# Nanobody design review: PTS EIIB type-1 domain

The target was a PTS EIIB type-1 domain-containing protein from Actinomycetes.

Target sequence: MSQAETILNALGGWDNITDLQHCITRIRVDFKDDSKIDEAALREAGAFGVVVVGSHAQIVMGPQAEEIAEEISSLK

Starting nanobody, numbered sequentially rather than by an antibody scheme: EVQLVESGGGLVQPGRSLTLSCAASGFTSSIDIMGWYRQAPGKQRELVAAIDGGLLFYADSVKGRFTISRDNAKNSIYLQMNSLRPEDTALYYCAADNLRTGQRYWGQGTQVTVSS

Predicted complex (target, then binder):
């Protein structure tokens, strides 16, 4: 399973994601159900940090953030 | 109006050093994420180094040679480039992200040329 697939699963899959974008170092996600966000799995997949506020999450991935976000989008 | 202005580019010999500066203005709050990208002719723009809070990130190709730093008092970031190689030749861009909105800002770029 690729890193992108692992991160997608840890976010609850595309069924849980309402928007996905990126910034320089982070993946930015809006989601439906916070109980499906598995922060431990995100860290095991390489996240340097995870910030969850309401229905928004930011996953610090560093230099690969854009590449990973694009890979996740391709799995939709 | 948010502006990022790079400076410090130039022509240098391989093995030499160069420091790039990026001055940010027009921000109403502190800048959260900033970084340096570069684009060589015929290639895609790539992230070179970034600061995200207290975390520093580098592309593998520049680890151990380049150092990113920030001076919050001057709203500036710097890229110290040591042991320059011809493959480092590129147009270097400063970028900043607003964490709250996701808005990306870009500078105009400063040229670095590493050649004998």
């Amino acid at each position: 399973m690729s890193q992108a697939e692992t991160i997608l699963n840890a976010l609850g899959g595309w069924d849980n994601i309402t928007d996905l974008q990126h910034c320089i170092t982070r993946i930015r996600v809006d989601f439906k159900d916070d109980s499906k966000i598995d922060e431990a799995a995100l860290r095991e997949a390489g996240a340097f940090g995870v910030v969850v506020v309401g229905s928004h999450a930011q996953i610090v991935m560093g230099p690969q953030a854009e590449e990973i976000a694009e890979e996740i989008s391709s799995l939709k | 109006e948010v502006q990022l202005v790079e400076s410090g580019g130039g022509l240098v010999q391989p093995g030499r050093s160069l420091t790039l500066s990026c001055a940010a203005s027009g921000f109403t709050s502190s800048i959260d994420i900033m970084g340096w990208y570069r684009q060589a002719p015929g290639k895609q723009r790539e992230l070179v180094a970034a600061i995200d809070g207290g975390l520093l990130f580098y592309a593998d190709s520049v680890k151990g040679r380049f150092t990113i730093s920030r001076d919050n008092a001057k709203n500036s970031i710097y890229l110290q480039m040591n042991s320059l190689r011809p493959e480092d030749t590129a147009l270097y861009y400063c970028a900043a992200d607003n964490l709250r909105t996701g808005q990306r800002y870009w500078g105009q770029g400063t040229q670095v040329t590493v050649s004998s």

All structures were computer models, and every effect on binding was predicted from them rather than measured.

## Round 1: A96M/D97S/L99I

With A96M/D97S/L99I in CDR3, computed binding went up, and the variant became the working design. Asp97 had packed against the target's Cys23 and Ile24 and hydrogen-bonded to the Ile24 backbone, whereas the smaller Ser97 only grazed both. Met96, like the alanine, hardly reached target Ile24, and Ile99 kept the backbone hydrogen bonds to target Arg28 and Gln58.

Elsewhere, the binder's framework Arg45 gained a salt bridge with target Glu66, and its Arg104 settled against target Cys23. These gains may have outweighed the lost bond, but no single substitution could be credited.

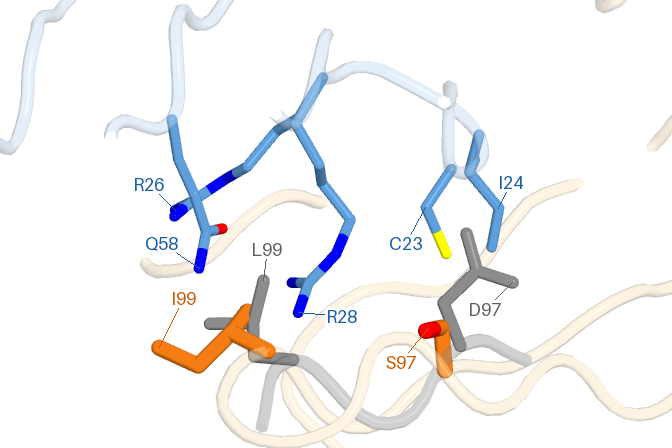
L99I and D97S near target Cys23, Ile24, Arg26, Arg28 and Gln58, with old side chains gray, new ones orange and target residues blue. Only one of the repeated predictions is pictured each time, with dashes for its possible hydrogen bonds; some don't hold up in repeat predictions, and the text doesn't count them.

## Round 2: D52W

The CDR2 substitution D52W ranked far worse than the working design. Asp52 had formed a salt bridge with target Arg26 and both packed against and hydrogen-bonded to Thr25. The nanobody now adopted a different pose, with Trp52 lying across the target's Thr25, Phe48, Val60, Gly62 and Pro63. The bulky, neutral ring probably could not replace a small acid matched to a hydroxyl and a positive charge.

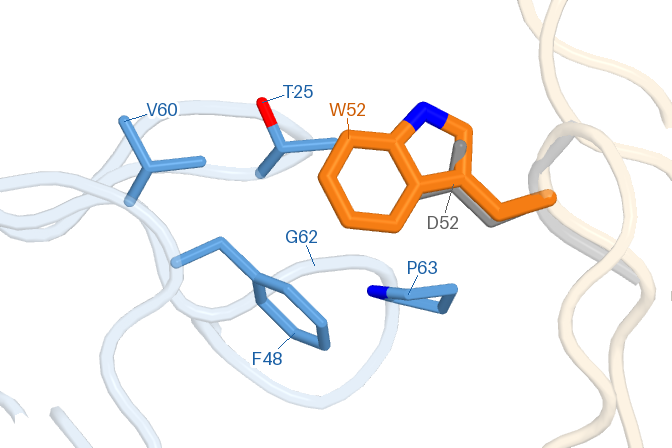
D52W, with the old binder overlaid on the new pose, beside target Thr25, Phe48, Val60, Gly62 and Pro63.

## Round 3: R100P

R100P weakened the modelled interaction. This CDR3 position hydrogen-bonded through its backbone to target Arg28 both before and after, and the binder's Ile99 even gained packing against target Arg26. The contacts did not explain the decline.

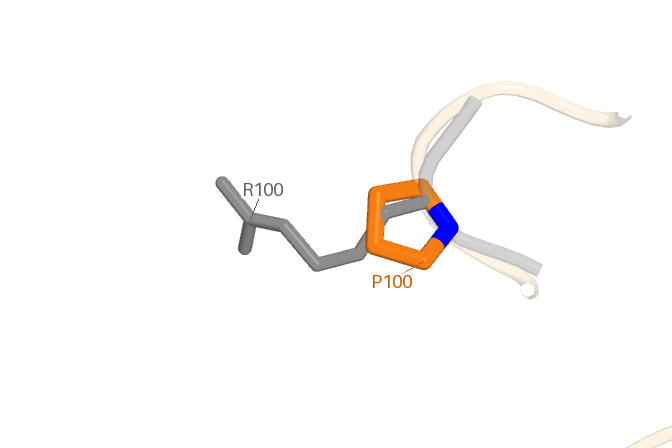
R100P, with no target residue near enough to be drawn.

## Round 4: S97D/I99L/R104K

The S97D/I99L/R104K variant scored below the working design. Asp97 recovered its packing against target Cys23 and Ile24 and its bond to the Ile24 backbone, while Leu99 added contact with target Arg26. However, Arg104 in CDR3 had hydrogen-bonded to the target's His22 and rested against Cys23 and Ile24, and the shorter Lys104 only brushed His22 and Cys23. Either that loss or the two reversions could have been responsible.

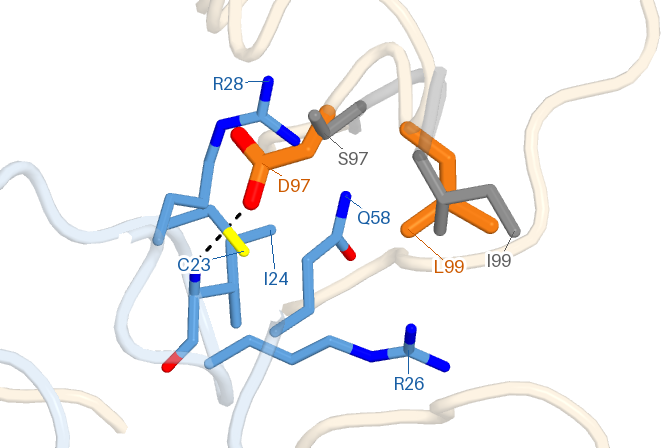
I99L and S97D alongside target Cys23, Ile24, Arg26, Arg28 and Gln58.

## Round 5: S97R/R100S/G102P

Computed binding fell sharply with S97R/R100S/G102P. In the working design, Ser97 and Gly102 had sat lightly against the target near Cys23, and the Arg100 backbone had bonded to target Arg28. The variant could not be placed reliably, so its contacts were unknown. A long arginine and a rigid proline at two small positions may have disrupted CDR3.

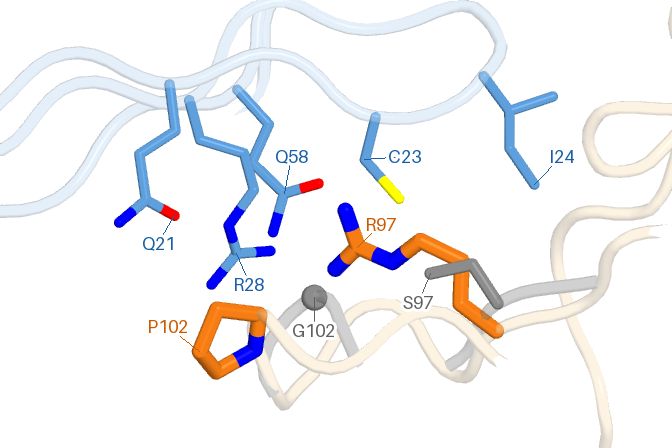
S97R and G102P with target Gln21, Cys23, Ile24, Arg28 and Gln58.

## Round 6: I33F/M34F/G102E

I33F/M34F/G102E was predicted to bind far worse. In CDR1, Ile33 had packed against target Ile24 and Arg26, while Met34 scarcely met Ile24. In CDR3, Gly102 had skimmed target Cys23 and Arg28. No dependable pose emerged for the variant. Crowding by three larger side chains was a plausible cause, though their effects could not be separated.

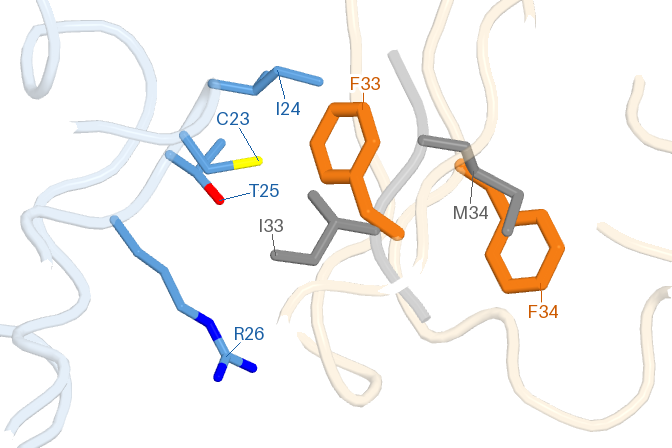
I33F and M34F beside target Cys23, Ile24, Thr25 and Arg26.

## Round 7: L55N/Y58V/R104D

The modelled interaction became much weaker with L55N/Y58V/R104D. In CDR2, Asn55 stayed at the margin of target Phe48 and Val60, and Val58 lost the tyrosine's faint contact with target Pro63. Asp104 gave up the arginine's hydrogen bond to target His22 and its packing against Cys23 and Ile24. The backbone bond from binder Arg100 to target Arg28 also disappeared. The larger contact losses thus lay in CDR3, suggesting, without proving, that a short acid suited position 104 poorly.

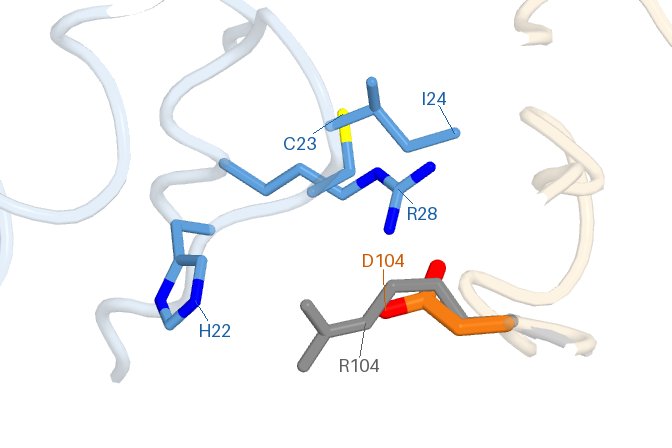
R104D near target His22, Cys23, Ile24 and Arg28.

## Round 8: L55I/Y58P/S97N

L55I/Y58P/S97N scored far below the working design. Ile55 had no consistent target contact, and Pro58 remained just within reach of target Pro63. Asn97 packed against target Cys23 and Ile24 more fully than serine had, and binder Ile99 reached target Arg26, but the salt bridge from binder Arg45 to target Glu66 was lost. That loss, or backbone strain from the proline, may have outweighed the added packing.

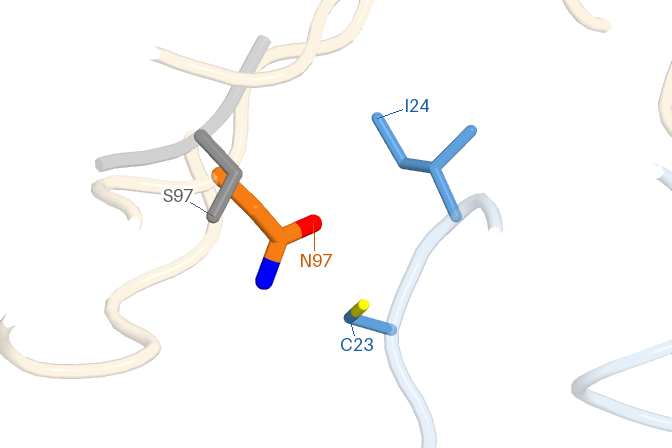
S97N next to target Cys23 and Ile24.

## Round 9: L55I/M96A/R104I

After L55I/M96A/R104I, computed binding was about the same, and the working design was kept. Ile55 lost the leucine's marginal contacts, and Ala96 grazed target Ile24 as methionine had. Ile104 lacked the hydrogen bond to target His22 but still packed against Cys23 and Ile24. Set beside the lysine and aspartate variants, this suggested that packing mattered more at position 104 than charge, although all three carried other substitutions.

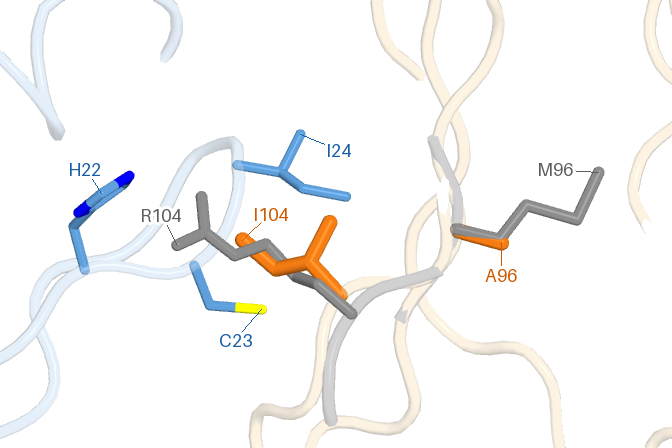
R104I and M96A with target His22, Cys23 and Ile24.

## Round 10: Y58F

Y58F ranked about level with the working design and was not carried forward. Either ring made only glancing contact with target Pro63, so the tyrosine hydroxyl appeared to contribute little.

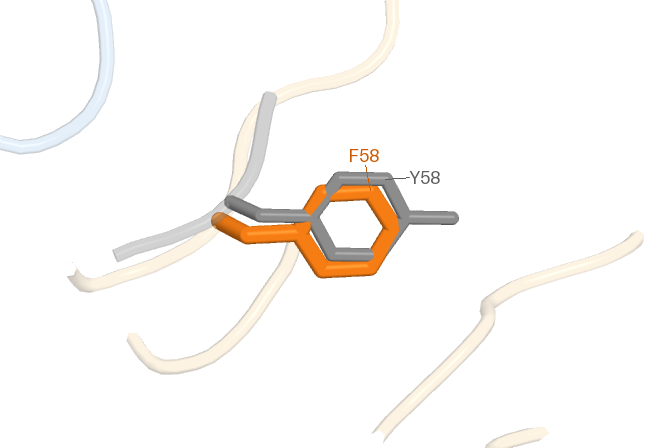
Y58F, with no target residue close enough to appear.

## Round 11: L55R/S97Q/I99L

Computed binding dropped steeply with L55R/S97Q/I99L. Arg55 gained a hydrogen bond to the backbone of target Phe48 but brought its positive charge close to target Arg26. Gln97 packed against target Cys23 and Ile24 and bonded to the Ile24 backbone. Leu99 gained contact with target Arg26 while losing the backbone bond to Gln58.

In the framework, Tyr37 engaged target Ile24 and Glu66, and Arg45 lost its salt bridge. Charge repulsion and the broken interactions may have cost more than the new contacts supplied.

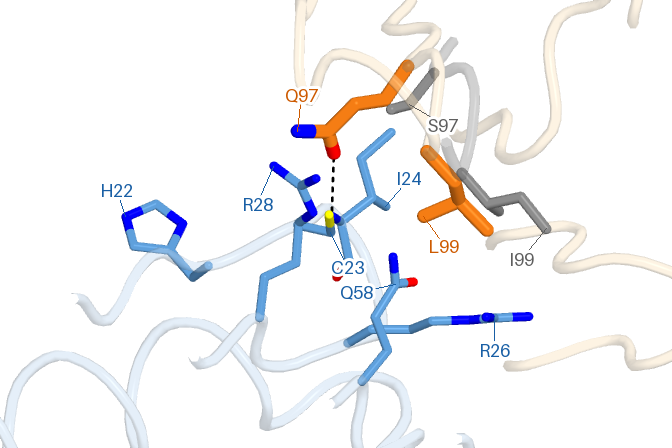
I99L and S97Q among target His22, Cys23, Ile24, Arg26, Arg28 and Gln58.

## Round 12: F57T

The F57T variant was predicted to bind worse. Phe57 in CDR2 had covered a largely nonpolar target patch formed by Thr25, Phe48, Val60, Gly62 and Pro63, and threonine no longer reached Thr25 or Val60. The binder's Leu55 and Ser97 gained packing against target Phe48 and Ile24, respectively, but apparently could not make up for the broad aromatic ring.

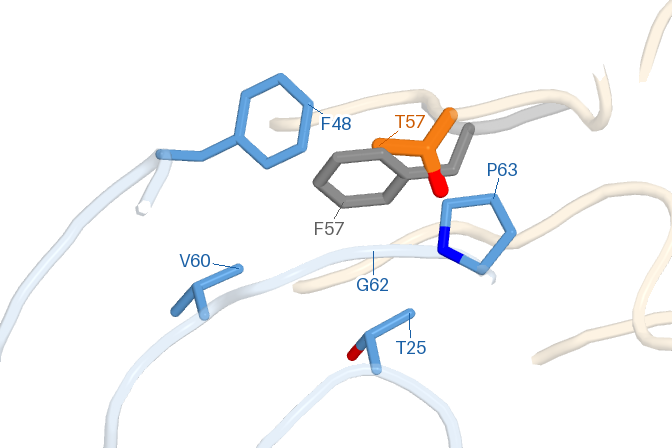
F57T against target Thr25, Phe48, Val60, Gly62 and Pro63.

## Round 13: G102Y

G102Y ranked worse than the working design. Tyr102 packed against target Arg28, which glycine had only skimmed, but the binder's Ile99 and Arg100 both lost their backbone hydrogen bonds to that arginine. The added ring probably disturbed the fit between the arginine and the CDR3 main chain.

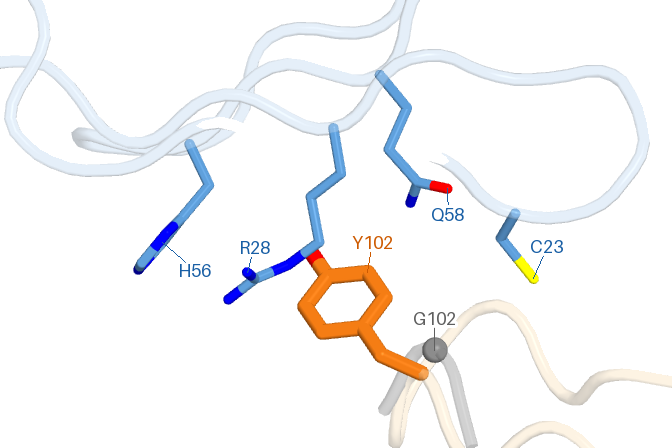
G102Y near target Cys23, Arg28, His56 and Gln58.

## Round 14: I99Y

I99Y strengthened the modelled interaction and was carried into the working design. Tyr99 preserved the backbone hydrogen bonds to target Arg28 and Gln58, and added both packing and a hydrogen bond with target Arg26. Tyrosine suits an arginine neighbour because it offers a flat ring and a polar hydroxyl. Leucine and isoleucine had also reached this arginine in lower-ranked variants, so the benefit plausibly came from tyrosine's chemistry more than from contact alone.

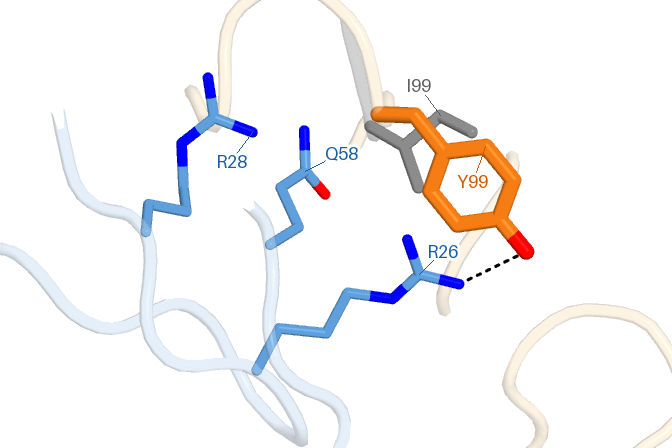
I99Y beside target Arg26, Arg28 and Gln58.

## Round 15: I33V/M96A/Y99L

I33V/M96A/Y99L scored far below the new working design. The shorter Val33 still met target Ile24 but no longer reached Arg26. Leu99 retained the packing and backbone bonds but lacked the tyrosine's hydrogen bond to that same arginine, while Ala96 stayed peripheral. Loosening the hold on target Arg26 from both CDR1 and CDR3 was the likeliest explanation.

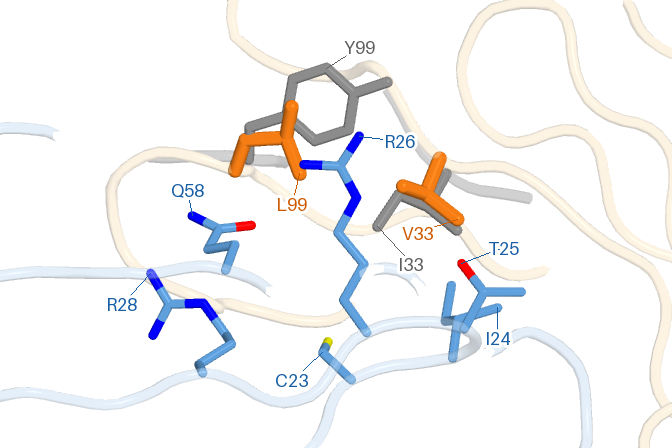
Y99L and I33V with target Cys23, Ile24, Thr25, Arg26, Arg28 and Gln58.

## Round 16: G102L

With G102L, computed binding went down. Leu102 packed against target Cys23, Arg28 and Gln58, but the backbones of binder Tyr99 and Arg100 lost their bonds to target Arg28. An aliphatic side chain had now made the same trade as an aromatic one, suggesting that glycine was useful for the room it left.

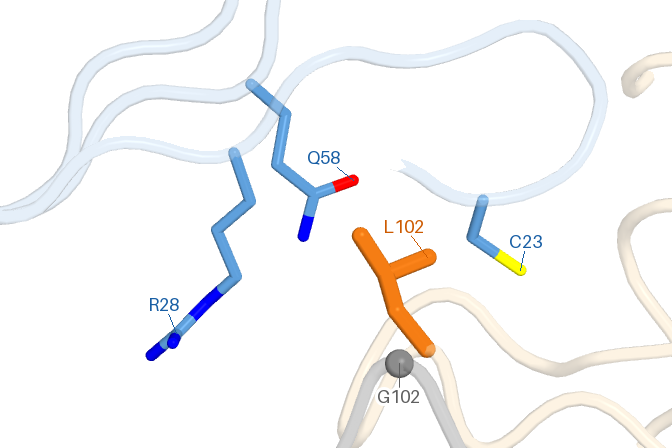
G102L next to target Cys23, Arg28 and Gln58.

## The final design: A96M/D97S/L99Y

The best design came from round 14 and carried A96M/D97S/L99Y relative to the start. It ranked far better than the starting nanobody, and its interface was predicted with confidence.

Final sequence: EVQLVESGGGLVQPGRSLTLSCAASGFTSSIDIMGWYRQAPGKQRELVAAIDGGLLFYADSVKGRFTISRDNAKNSIYLQMNSLRPEDTALYYCAMSNYRTGQRYWGQGTQVTVSS

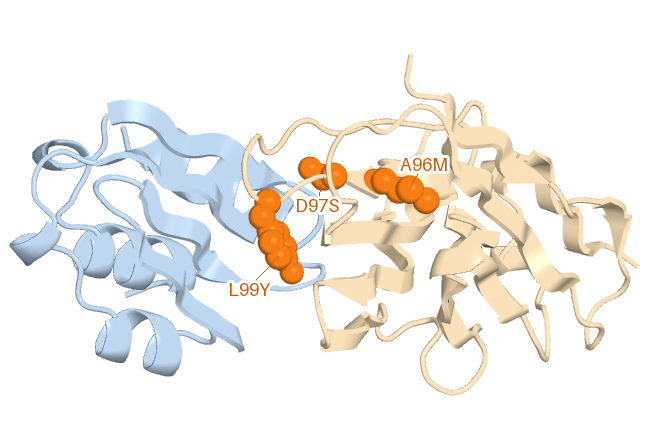
The whole final complex, with the target pale blue, the binder pale orange and side chains that differ from the start as orange spheres.

## What this target wants from a binder

The predictions favored surrounding target Arg26 with an acid at binder position 52, isoleucine at 33 and tyrosine at 99. They also favored a broad aromatic side chain at 57, over the target's Phe48 and Val60, and glycine at 102, which left the backbone of binder residues 99 to 101 free to bond with target Arg28.

The evidence was less direct for a small serine at 97 and for a side chain at 104 able to pack against target Cys23 and Ile24. In the framework, Arg45 paired with target Glu66 and Leu47 lay against target Ile24 and Pro63, but neither was varied.

The models disfavored tryptophan at 52, threonine at 57, proline at 100 and bulk at 102, and possibly a positive charge near target Arg26. Added packing did not improve predicted binding when it came at the expense of a salt bridge or the CDR3 backbone's hydrogen bonds.